The starting design is a 94-residue minibinder, modelled with two helices lying against its target, a metalloregulator transcription factor of the ArsR/SmtB family.

Target sequence: MENVKILKALAHPTRLHILSLLKSPAQSFTACNNLDKDAVGICVQEMTIVLNISQSTTSQHLSILHDAGLLTSTKIGKYTYFKRNETIIQQFADFVSKEI

Starting design: SEDLVKQLQIIKLVWIVAIQLYNVMQYLKEGKGTPEERKAAKALKKKLAKTLKNYLLGPDSVAKNFTKKELKMLAKAAGDFSDEEIEKFLAPND

The binder's first helix runs from the target's helical residues Q45, E46 and I49 to its strand residues I76, Y79 and Y81. The second helix also meets target I76 and Y81, and reaches loop residues T30, D36 and V40. All structures here, and all gains, losses or ties in binding, come from computation rather than measurement. Mutations are always in the binder, and each variant is compared with the reference, the best design up to that point.

Binder L13 rests against target T30, E46 and I49, while L48 just grazes target A31. What does L13D/L48V do?

Prediction: Computed binding goes down sharply, and no reliable bound arrangement emerges. Aspartate may be poorly suited to a spot between hydrophobic I49 and acidic E46, but the two mutations cannot be separated.

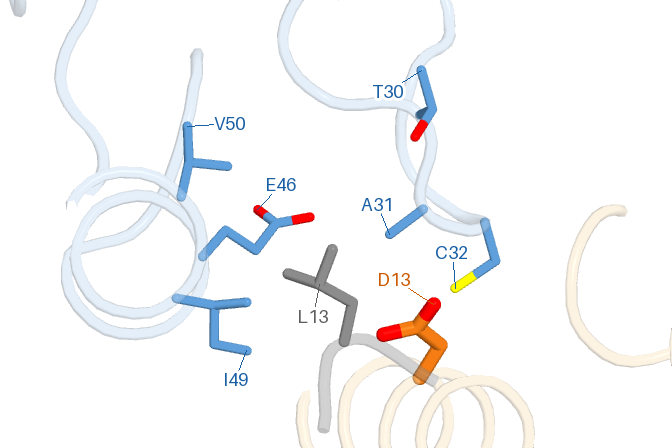
L13D near target T30, E46 and I49, with the old side chain gray, the new one orange and target residues blue. Only one of the repeated predictions is pictured each time, with dashes for its possible hydrogen bonds; the description keeps to bonds found in a majority of the models.

Binder I16 lies against target Q45 and I49. How does I16T fare?

Prediction: Affinity is expected to stay about the same. Threonine only brushes target C43, Q45, E46 and I49, so the full bulk of isoleucine seems dispensable.

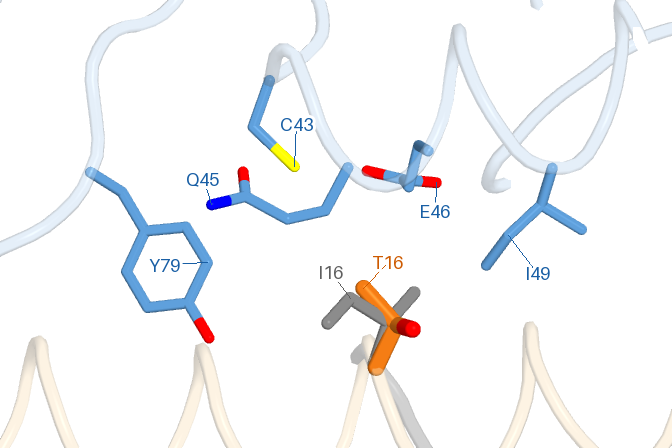
I16T with target C43, Q45, E46 and I49.

Binder K50 has no lasting contact with the target. What follows from K50T?

Prediction: The predicted effect is neutral. Threonine makes no lasting contact either, which probably explains the tie.

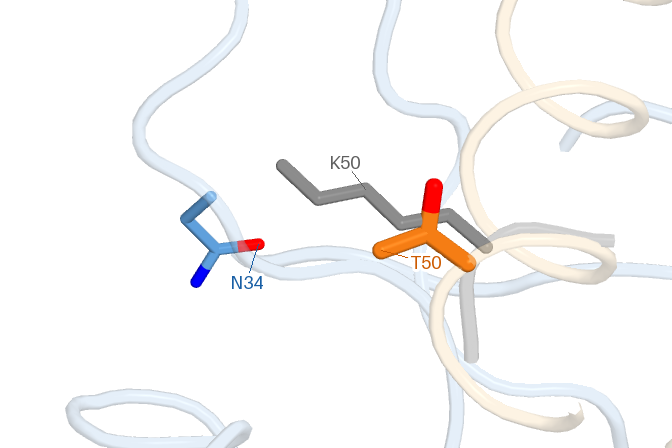
K50T with target N34.

L13N puts an uncharged amide in place of the leucine touching target T30, E46 and I49. How does binding respond?

Prediction: The variant is less likely to bind, by the model. Asparagine only grazes target T30 and I49, and binder Q9 loses its hydrogen bond to the I49 backbone. Leucine's hydrophobic contact probably steadies this end of the helix.

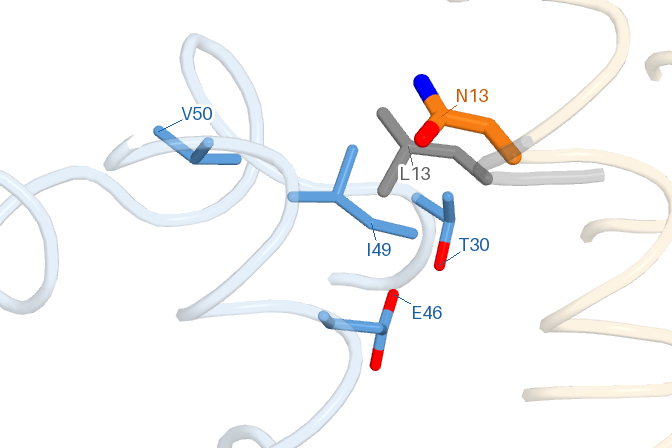
L13N with target T30, E46, I49 and V50.

L13F/N23V changes the same leucine, along with binder N23, which hydrogen-bonds to the backbone of target I76 and K78 and touches Y79. What is the result?

Prediction: The predicted effect is strongly negative, and the model finds no convincing complex. Phenylalanine may be too large, and valine's side chain cannot form hydrogen bonds. Either or both could be responsible.

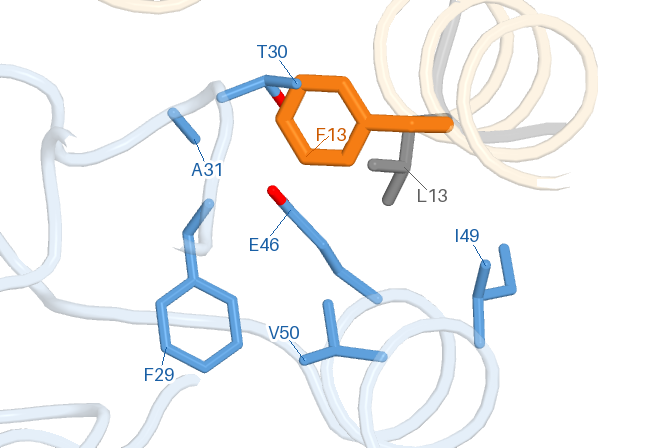
L13F laid onto the reference pose, with target T30, E46 and I49.

Binder Y27 covers target I76 and G77. What happens with Y27M?

Prediction: Computed binding is essentially unchanged. Methionine keeps the contact with target I76, though binder V24 and A41 lose theirs. An aromatic ring appears unnecessary.

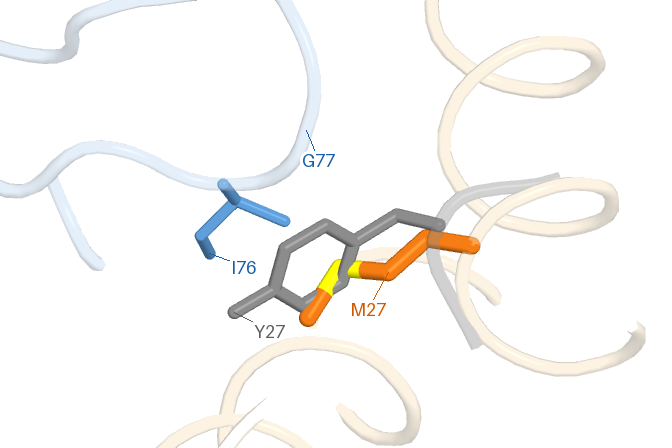
Y27M with target I76 and G77.

Binder A41 touches target I76 from the second helix. What does A41M bring?

Prediction: It is expected to reduce affinity greatly, and no dependable binding pose is found. The likely reason is that a space suited to alanine's methyl group cannot hold methionine.

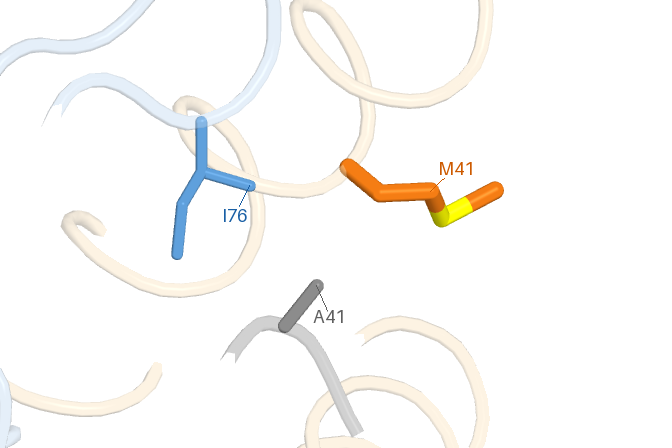
A41M laid onto the reference pose, beside target I76.

Binder I19 leans on target Y79. How does I19D compare?

Prediction: Computed binding goes up, and this variant becomes the reference. Aspartate still touches target Y79, now hydrogen-bonds to it, and forms a salt bridge with target K78. These polar groups plausibly make better neighbours for aspartate than for isoleucine.

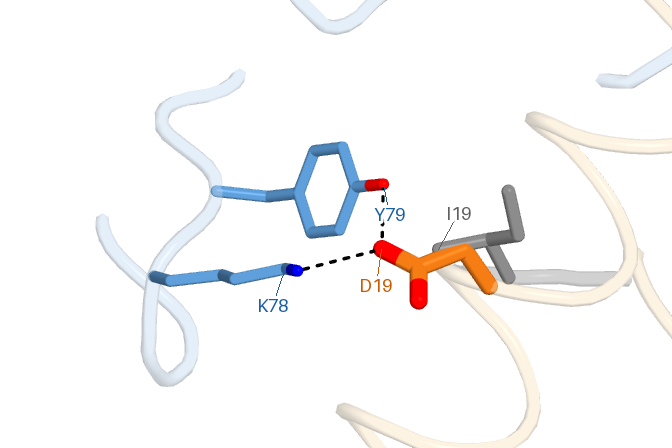
I19D with target K78 and Y79.

In the new reference, binder Y27 contacts target I76 and binder T51 contacts target A31. What comes of Y27M/T51K?

Prediction: The model sees little difference in binding. Methionine stays on target I76, and lysine forms a salt bridge with target E46. Binder L44 gains contact with I76 while V24 and A41 lose it, so gains and losses may cancel.

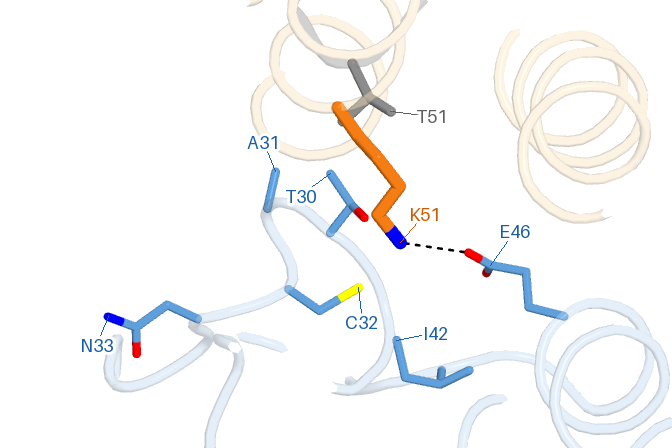
T51K with target T30, A31 and E46.

Y27V puts a much smaller side chain where tyrosine meets target I76. What is the effect?

Prediction: Expected affinity holds steady. Valine still reaches I76, suggesting that modest hydrophobic contact is enough here.

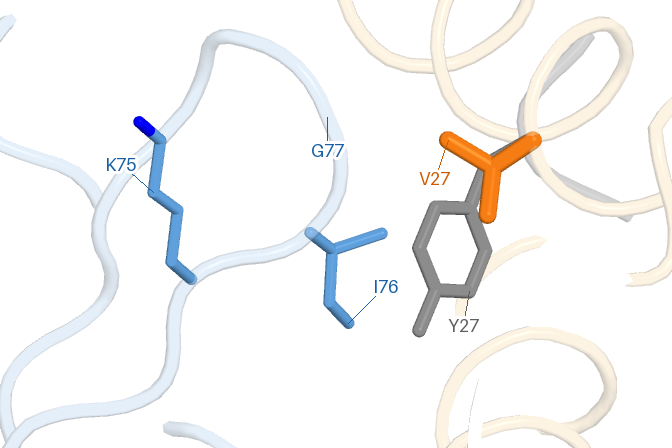
Y27V with target K75, I76 and G77.

With D19 in place, binder L13 sits against target E46 and I49. What does L13N do in this setting?

Prediction: The predicted effect is negative. Asparagine hydrogen-bonds to target T30, but binder Q9 loses its bond to the I49 backbone, K12 leaves I49, and Q20 loses a hydrogen bond to target E46. The new polar contact apparently cannot replace leucine's hydrophobic fit.

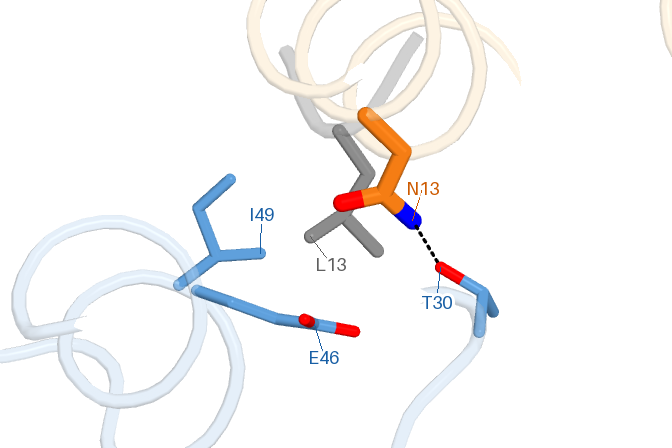
L13N with target T30, E46 and I49.

Binder K50 still has no regular partner on the target. How does K50H perform?

Prediction: Computed binding stays level. Histidine finds no partner either, consistent with a position outside the working interface.

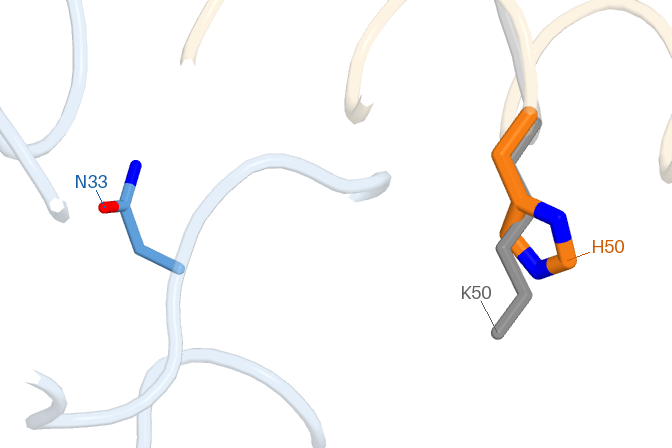
K50H with target N33.

Binder K47 forms a salt bridge with target D36 and a hydrogen bond to the backbone of target N34. What happens with K47V?

Prediction: The variant is about as likely to bind, by the model. Valine makes no persistent target contact, while binder A43 now touches target D38. Lysine's bonds may be worth little on this loop, where water can compete for them.

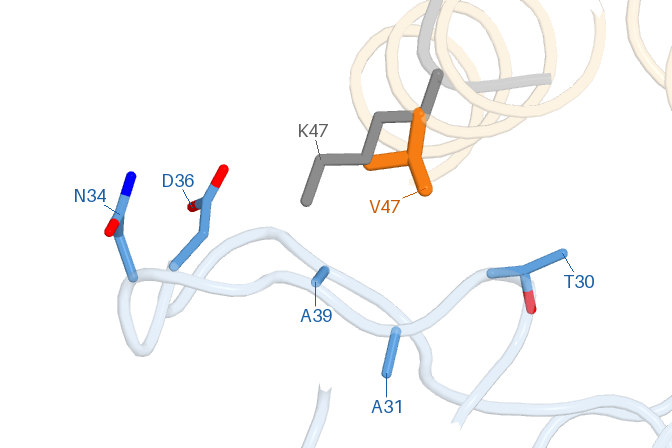
K47V with target A31, N34, D36 and A39.

Q20E/K47Y changes that lysine together with binder Q20, which touches target C43, Y79 and Y81 and hydrogen-bonds to E46 and Y81. What is the outcome?

Prediction: The pair is expected to enhance affinity and is carried into the reference. Tyrosine spreads across target A31, N33, D36 and A39, hydrogen-bonding to N33 and D36. Glutamate keeps the contacts with target C43, Y79 and Y81, including the Y81 hydrogen bond, but brings like charge close to E46. Binder K39 and A43 also gain contact with target D38, and L44 with I76. Broader coverage of the loop is a plausible cause, though neither mutation is tested alone.

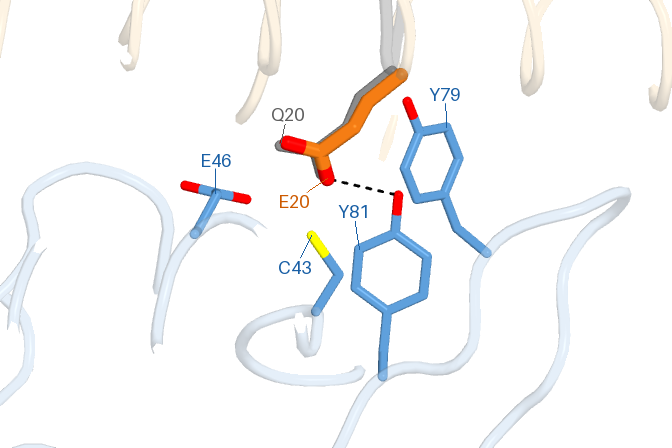
Q20E with target C43, E46, Y79 and Y81.

Binder A40 lightly touches target D38, V40 and I76, and binder Y55 now has no stable contact. Where does A40L/Y55R lead?

Prediction: Computed binding goes down. Leucine settles against target V40, and arginine merely skims target T30. Binder K39 loses its salt bridge to target D38, and Y47 its hydrogen bond to target N33. The larger leucine may nudge the loop away, but arginine could also contribute.

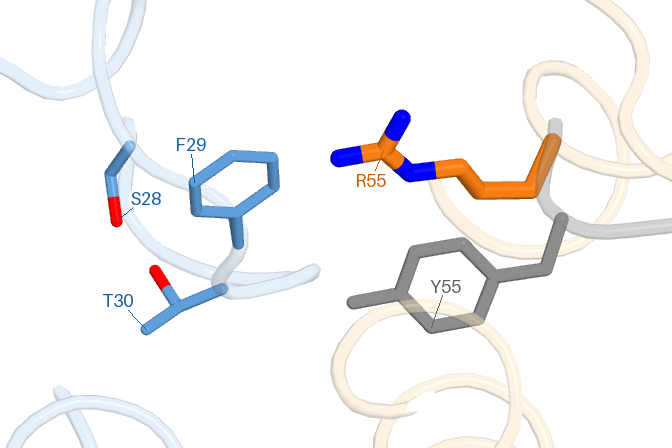
Y55R with target S28, F29 and T30.

Binder D19 bonds to target K78 and Y79, while N54 only just reaches target T30. What does D19G/N54D do?

Prediction: The predicted effect is close to nil. Glycine only grazes target Y79, and D54 has no lasting contact. Unless N54D masks a loss, the salt bridge is dispensable, and the earlier gain from I19D may owe something to removing isoleucine.

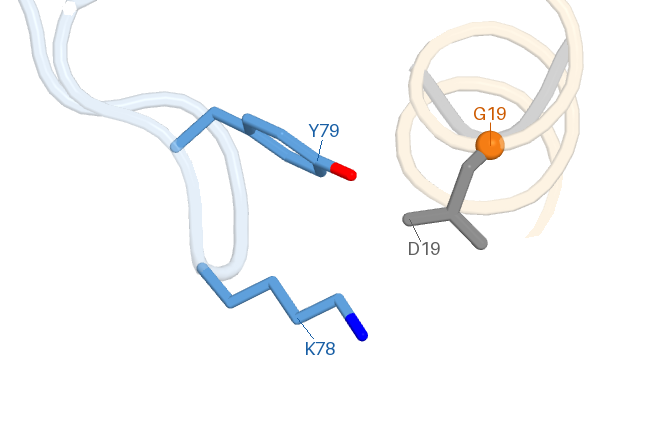
D19G with target K78 and Y79.

D19E/L48V lengthens the acid that bonds to target K78 and Y79, and shortens a leucine in slight contact with target E46 and Y81. How does it fare?

Prediction: This variant is far less likely to bind, by the model. The binder shifts on the target, and neither new residue holds a contact. The bonds from binder K39 to target D38 and from Y47 to target N33 also vanish. Since glycine is tolerated at 19, losing the salt bridge is an unlikely sole cause. L48V appears in both this variant and the poorly performing L13D/L48V, so leucine may support the binder's fold, but it is never changed alone.

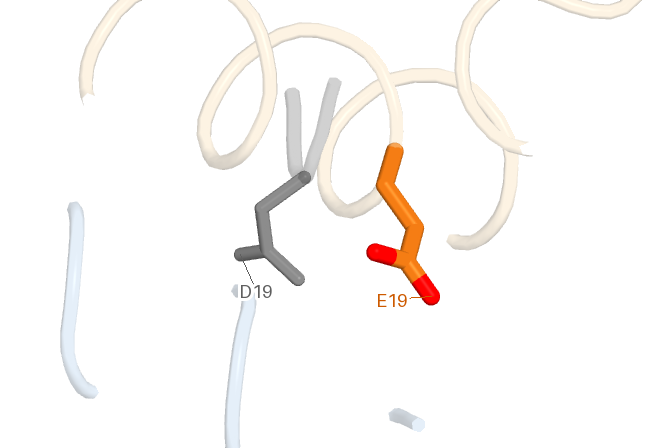
D19E, with the reference binder laid onto the variant's pose.

The best design overall carries I19D/Q20E/K47Y. Its predicted binding is far better than that of the start, and its interface is modelled with confidence.

Final design: SEDLVKQLQIIKLVWIVADELYNVMQYLKEGKGTPEERKAAKALKKYLAKTLKNYLLGPDSVAKNFTKKELKMLAKAAGDFSDEEIEKFLAPND

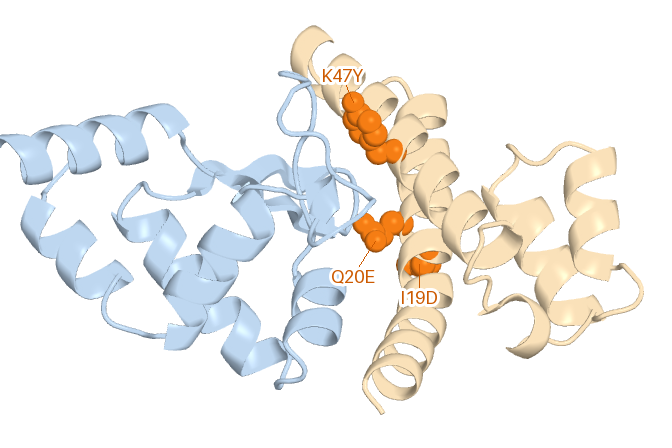
The final complex, with the target pale blue, the binder pale orange and side chains that differ from the start as orange spheres.

For this target, the predictions favor leucine at binder position 13 against target I49, and small alanine at 41 against target I76. Beside target K78 and Y79, they prefer aspartate to isoleucine at 19, although its salt bridge may not be essential. They favor the pairing of glutamate at 20, bonded to target Y81, with tyrosine at 47, covering the loop around target N33 and D36. Binder Q9 and N23 supply hydrogen bonds to the target backbone, and L44 adds hydrophobic contact with target V40, I76 and Y81.

There is latitude at binder position 27, where tyrosine, methionine and valine all serve, at 16, which accepts threonine, and at 50. The predictions argue against asparagine at 13 and a long side chain such as methionine at 41. On the weaker evidence of paired mutations, they also suggest avoiding L13D, L13F, N23V, D19E, L48V, A40L and Y55R.